# Reading mutations at a nanobody interface with a DUF7674 protein

The target was a DUF7674 domain-containing protein from Spirosoma, possibly a single domain of it, and the binder was a 119-residue nanobody.

Target sequence: MRTTIDQTNLRQLLAEQIPEAAATFKALPGGTSVFVTLHKLCEVTSVLAHQNRFRAVKHCLLAAEDLLLHAEPRISNAVCSVYVFQLSRLLDKRDARAEVIHYLLPKALRAEYRRQITSCLP

Starting nanobody: QVQLAETGGGLVQPGGARTLSCAASESDGIPLFMGWYRQAPGKPRELVAEIVAAGLTFYGDSLKGRFTISRDNAANTVNLQMNNLAPEDTALYYCNADDFADRDLNYYWGQGTQVTVSS

Here is the predicted structure of the unmutated complex.
Amino acid sequence: MRTTIDQTNLRQLLAEQIPEAAATFKALPGGTSVFVTLHKLCEVTSVLAHQNRFRAVKHCLLAAEDLLLHAEPRISNAVCSVYVFQLSRLLDKRDARAEVIHYLLPKALRAEYRRQITSCLP
Amino acid sequence: QVQLAETGGGLVQPGGARTLSCAASESDGIPLFMGWYRQAPGKPRELVAEIVAAGLTFYGDSLKGRFTISRDNAANTVNLQMNNLAPEDTALYYCNADDFADRDLNYYWGQGTQVTVSS
């Protein structure tokens, strides 16, 4: 049986995978939508990146990679449409921070980012 | 596998200074992350400082201003300059690296070097 990641366990999984932001995800109200949760993940990733906390950024990216690969379709689609889409604001910059984030991107997230910047198709 | 060798520990008087050095070897390239953690007796290990290959740095909250991290990418070394040392800085200091070639959570640790600040 594959691991099932759905709306009911998403917040806990993120809190466990990202110790640096565990309190943030635990504070989300019960019933918080997948969409809002993934926006929060991108916000957390951005704040950590601007603080140069790149090990914590790596934890965020790996958590998003796990969701993309192993979560139910609604969550994995939101990783593409919300998380990677929003993250491109950081990745498209021409600075040292963007360079680091590019190096940190796991394989599936990197492929999705490349797909988005070279294609408009879903 | 990355191998880490720390040097520079020892006994120092309060108010003194010390530079820790860590050399990384047996890596396929420049480790993306290098940094220093410390663990005082009875306390959890805490981040002191980290630096990425691009030169961006992050410091633990209570240590900013007294400690400076730097790296030499050509020599695969990271240094921690510690100034105005106090007894509360007494700890085992560990070098840490993450090999960029491995995309998983593959953290490499040195054996640690002891810094003891005597009153």

The target's site was mostly helical. It combined hydrophobic residues (F54, L62, A96, V100, Y103, L104) with basic ones (R55, K58, R97), beside the loop residues N52 and R53.

All structures and binding effects were computed, not measured. Numbering runs sequentially along each chain, without an antibody scheme. Mutations always refer to the binder, and each trial was compared with the parent sequence, the best design up to that point.

## Trial 1

For the L105I variant, the predicted result was parity with the parent sequence. The CDR3 leucine had packed against target L62, whereas isoleucine lay against target K58 and H59. One packing arrangement apparently substituted for another, and the parent was kept.

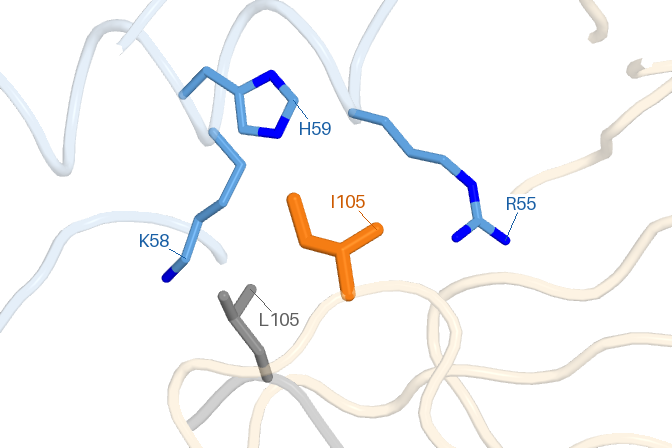
L105I near target R55, K58 and H59, with the old side chain gray, the new one orange and target residues blue. Only one of the repeated predictions is pictured each time, with dashes for its possible hydrogen bonds; only those that persist from model to model count as bonds in the text.

## Trial 2

Were the binder to take on L56Y, the predicted result would be a large loss of binding. This CDR2 leucine had nestled among target N52, F54, A96 and R97. With tyrosine, the complex could not be modelled reliably, perhaps because the ring was too bulky for that space.

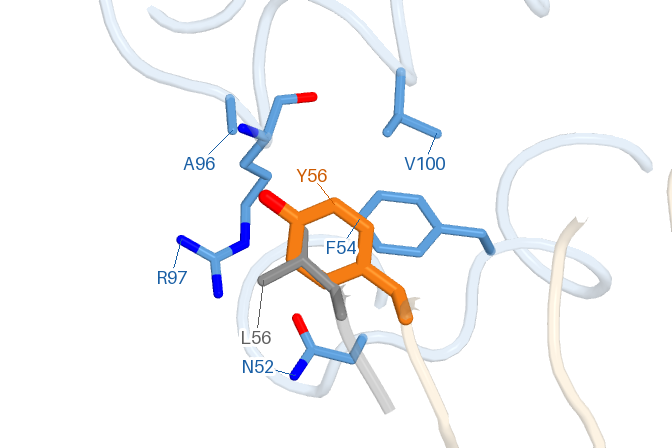
L56Y with target N52, F54, A96, R97 and V100.

## Trial 3

There was reason to expect that F33I + V52I made binding weaker. Binder F33, in CDR1, had rested against target F54, R55 and L104, while V52, in CDR2, also met target F54. No dependable pose emerged. Both replacements were hydrophobic, so shape probably mattered, though neither could be blamed individually.

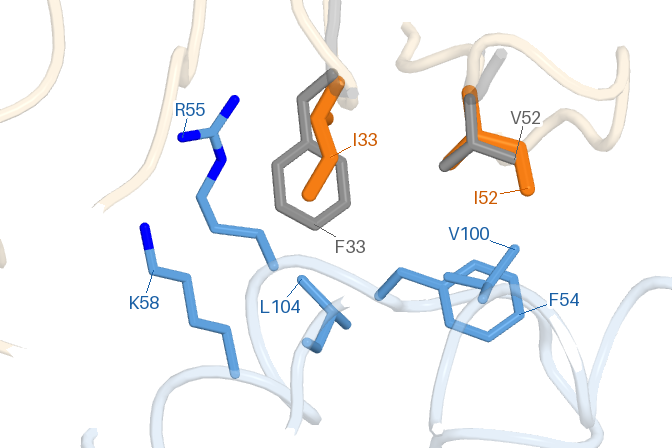
F33I + V52I with target F54, R55, K58, V100 and L104.

## Trial 4

With V52F + F58Y + N96Y + F100I, predicted affinity fell sharply. Binder V52 and F58 had packed against target F54 and R53 respectively, N96 had hydrogen-bonded to target R55, and F100 had only grazed target Y103 and L104. The variant's placement was uncertain. Aromatic rings replacing the small valine and asparagine may have crowded the interface.

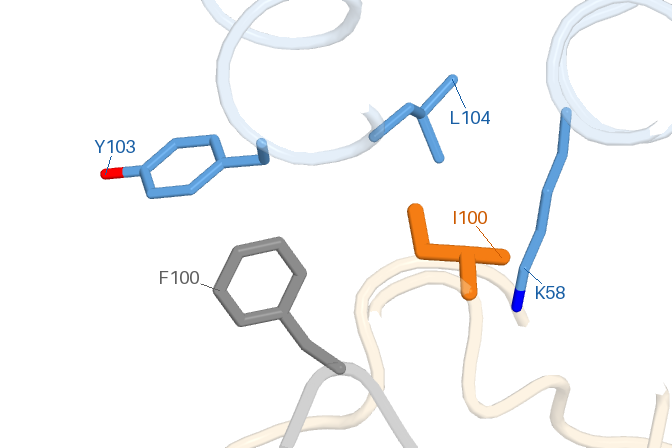
F100I laid onto the earlier pose, with target K58, Y103 and L104.

## Trial 5

The F58Q + D102S + R103E + L105V variant looked, in the prediction, like a much worse binder than the parent sequence. Binder F58 and L105 had contacted target R53 and L62 respectively, R103 had brushed target K58 and L62, and D102 had no stable partner. The charge reversal at 103 was one possible cause, but without a trustworthy pose the loss remained unexplained.

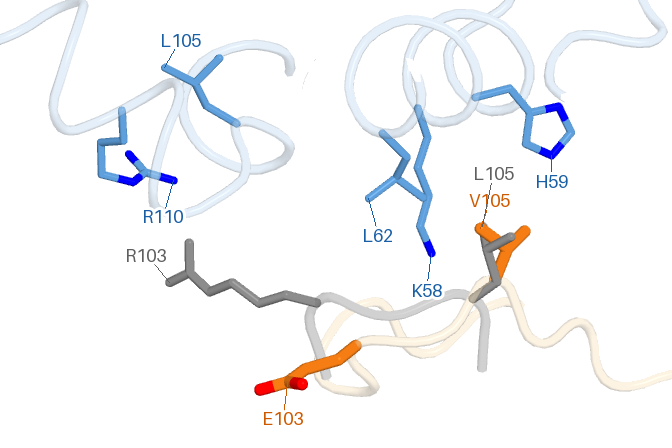
R103E + L105V with target K58, H59, L62, L105 and R110.

## Trial 6

L56W appeared highly detrimental to predicted binding. Like tyrosine, tryptophan gave no credible pose when it replaced the leucine among target N52, F54, A96 and R97. Together, the two single mutations suggested that this space suited a medium aliphatic side chain better than a large aromatic one.

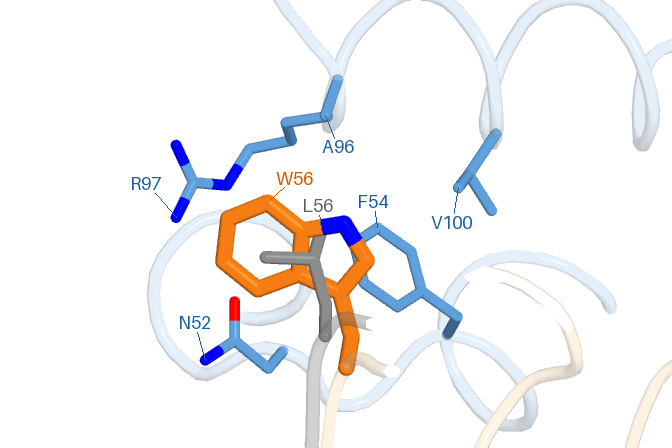
L56W with target N52, F54, A96, R97 and V100.

## Trial 7

For T57A + Y107E, the computed result was a gain over the parent sequence. Binder position 57 kept its backbone hydrogen bond to target N52, which needed no threonine side chain. In CDR3, Y107 had packed against target R55 and hydrogen-bonded to H59. Glutamate instead formed a salt bridge with R55, as binder D98 now did too.

Added negative charge around this arginine plausibly helped, although neither mutation was tested alone. Both entered the parent sequence.

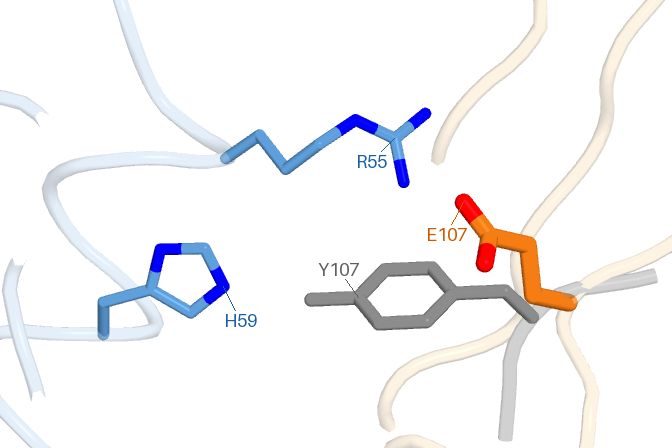
Y107E with target R55 and H59.

## Trial 8

Were the binder to adopt E50Y + F58I + F100E + D104I, a loss of binding would be expected. Binder E50 gave up its salt bridge with target R55, and the tyrosine hydrogen-bonded to the backbone of target N52 and F54. I58 packed against those same residues, E100 traded packing on target K58 and L104 for a salt bridge with K58, and position 104 remained unengaged.

The pose shifted, separating binder V52 and L56 from target F54. The new contacts apparently did not repay those lost.

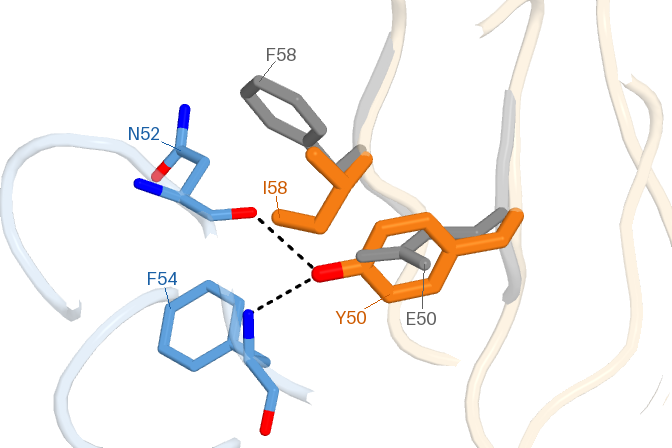
E50Y + F58I with target N52 and F54.

## Trial 9

There was reason to expect that L32I made binding neither stronger nor weaker. The CDR1 leucine had touched target Y103 and L104, and isoleucine retained only Y103. The L104 contact therefore seemed dispensable here, but the parent was kept.

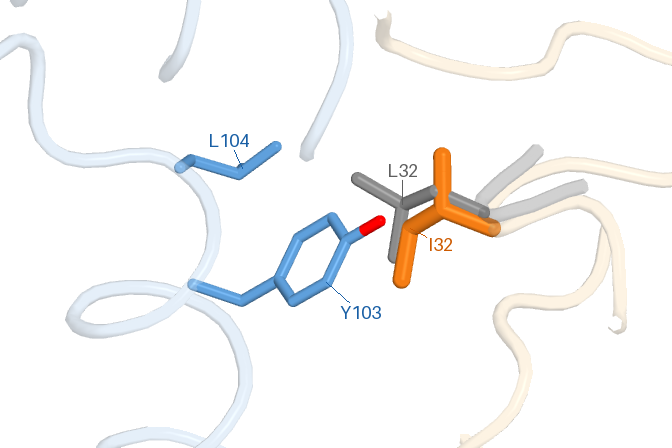
L32I with target Y103 and L104.

## Trial 10

With D104H, modelled affinity stayed about where it was. Neither residue at this CDR3 position made lasting contact with the target, which probably explained the indifference to charge. Aspartate was retained.

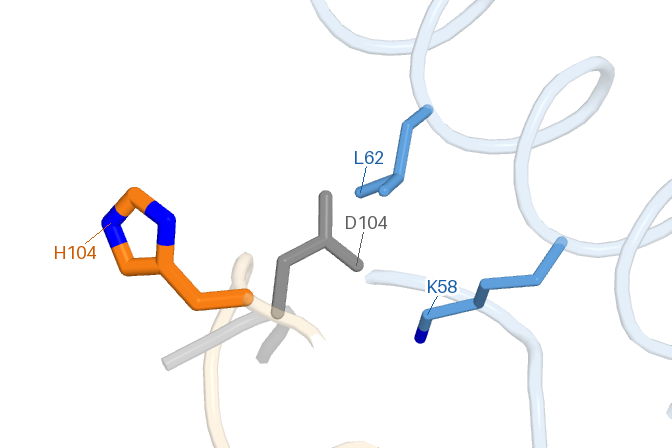
D104H with target K58 and L62.

## Trial 11

The L105P variant was predicted to be a far better binder than the parent sequence. By now L105 had no persistent target contact, and proline made none either. Elsewhere, binder D98 gained packing against target R55, and F100 gained a backbone hydrogen bond to target K58 and packing against H59. Binder F33 lost contact with target L104.

Proline restricts backbone rotation, so it may have held CDR3 in a shape that presented its neighbors better. L105P was carried forward.

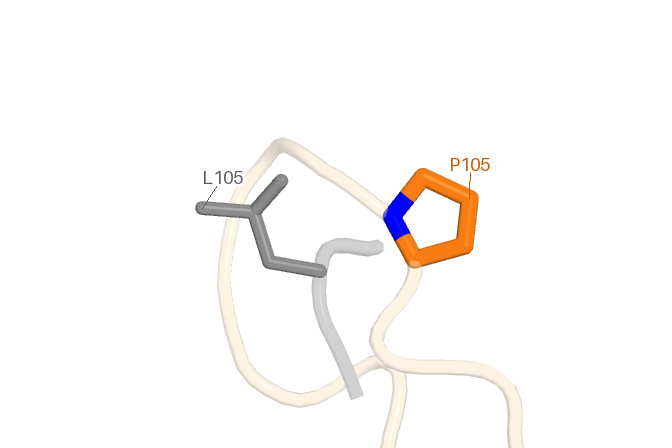
Close-up of L105P, with the old binder laid onto the new pose.

## Trial 12

A54L + F58N appeared detrimental to computed binding. In CDR2, leucine packed against target A96, E99 and V100, which alanine had only skimmed. Asparagine preserved position 58's packing against target N52 and R53 and added a hydrogen bond to the N52 backbone. However, binder V52 lost target V100, and F100 lost its backbone bond to target K58. Local gains may have disturbed the wider fit.

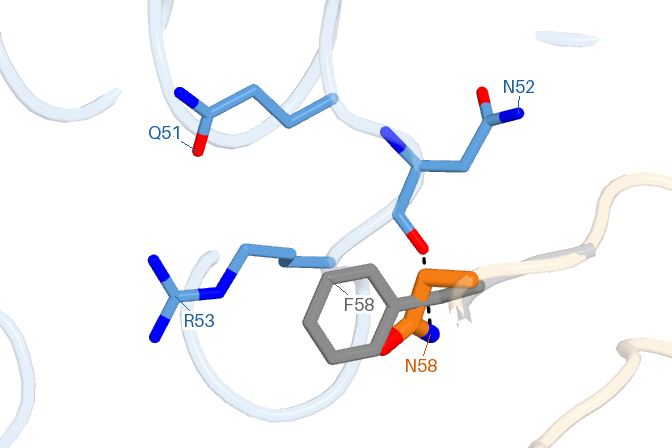
F58N with target Q51, N52 and R53.

## Trial 13

For D98W, the predicted result was a loss relative to the parent sequence. Tryptophan packed against target F54 and R55 but could not replace aspartate's salt bridge with R55. Binder F33 and E50 also stopped packing against that arginine. Although binder E107 regained a salt bridge to it, R55 seemed better served by a small acid at 98.

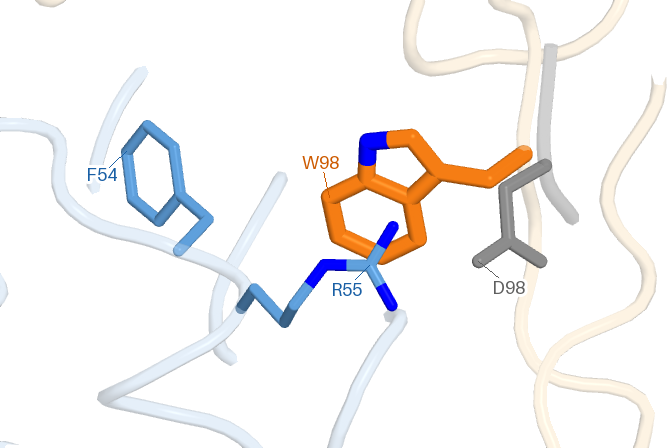
D98W with target F54 and R55.

## Trial 14

Were the binder to take on G29F + F58Q + F100G + D102G, the expected result would be improved binding. Position 29 stayed clear of the target, and glutamine preserved F58's packing against target N52 and R53. G100 shed the ring's contacts with target K58, H59 and L62 but kept the backbone hydrogen bond to K58.

Binder position 102, previously just brushing K58, now made a backbone bond to it, while A101 lost its own. Binder D99 gained one to target Y103. The glycines may have let the loop fit around the lysine, though no mutation was isolated. All four entered the parent sequence.

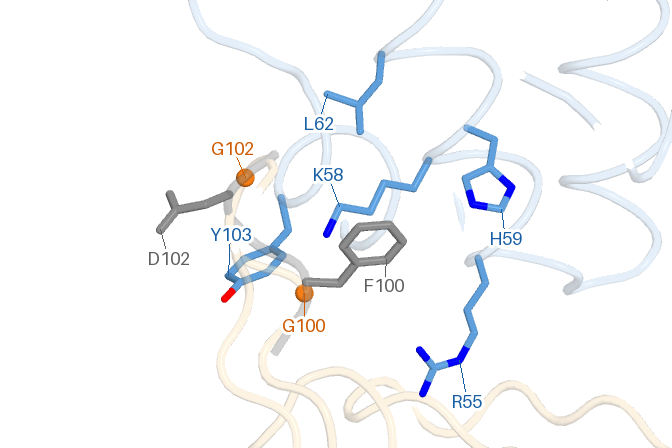
F100G + D102G with target R55, K58, H59, L62 and Y103.

## Trial 15

There was reason to expect that F33D + V52T made binding much weaker. Binder F33 had covered target F54 and R55, and V52 had met target F54 and V100. No reliable pose was found. Polar groups would be costly to bury here, but since the isoleucine pair also lost, shape probably counted as well.

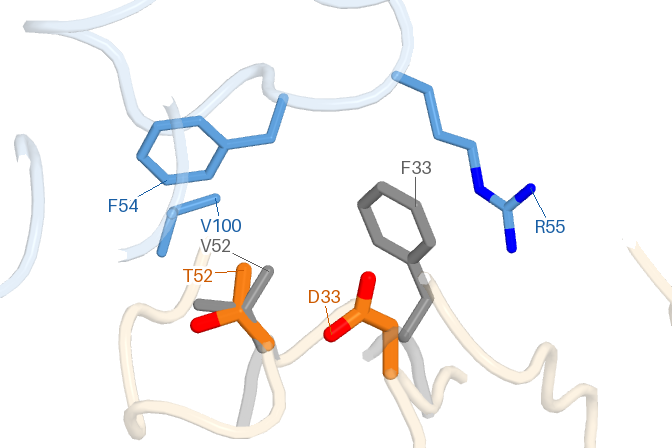
F33D + V52T laid onto the earlier pose, with target F54, R55 and V100.

## Trial 16

With A57P + N96T + D98E + A101V, predicted affinity dropped steeply. Binder P57 kept the backbone bond to target N52, E98 formed salt bridges with both target R55 and K58, and V101 gained packing against target Y103 and L104. However, T96 lost asparagine's hydrogen bond to target R55, and binder D99 lost its backbone bond to target Y103. These losses may have contributed, but the contacts did not clearly explain so large a fall.

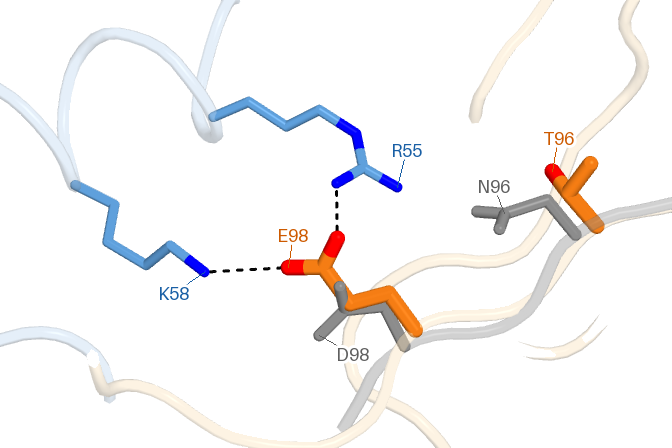
D98E + N96T with target R55 and K58.

## What the target wants from a binder

The best design came from trial 14 and carried G29F + T57A + F58Q + F100G + D102G + L105P + Y107E. It was predicted to bind far better than the starting nanobody, with a confidently modelled interface.

Final sequence: QVQLAETGGGLVQPGGARTLSCAASESDFIPLFMGWYRQAPGKPRELVAEIVAAGLAQYGDSLKGRFTISRDNAANTVNLQMNNLAPEDTALYYCNADDGAGRDPNEYWGQGTQVTVSS

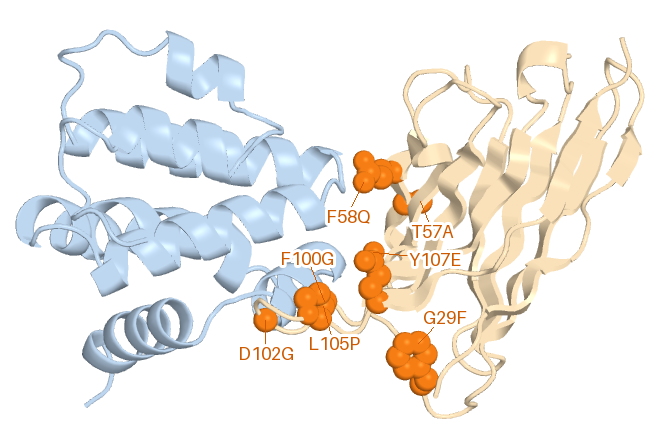
The final complex, with the target pale blue, the binder pale orange and side chains differing from the start as orange spheres.

The predictions favored hydrophobic side chains of the original sizes around target F54: binder F33, V52 and L56. Binder L32 covered target Y103, where isoleucine served about equally well. Target R55 was best met by the binder's acidic E50 and D98 and hydrogen-bonding N96.

In CDR3, the predictions favored proline at 105, the clearest single gain. The best design also offered target K58 backbone hydrogen bonds from glycines at 100 and 102, while binder R103 packed against target L62 and formed a salt bridge with target D66.

The predictions argued against large aromatics at binder positions 56 and 98 and, less specifically, against replacing F33 and V52 together or adding contacts at the expense of those around target F54 and R55.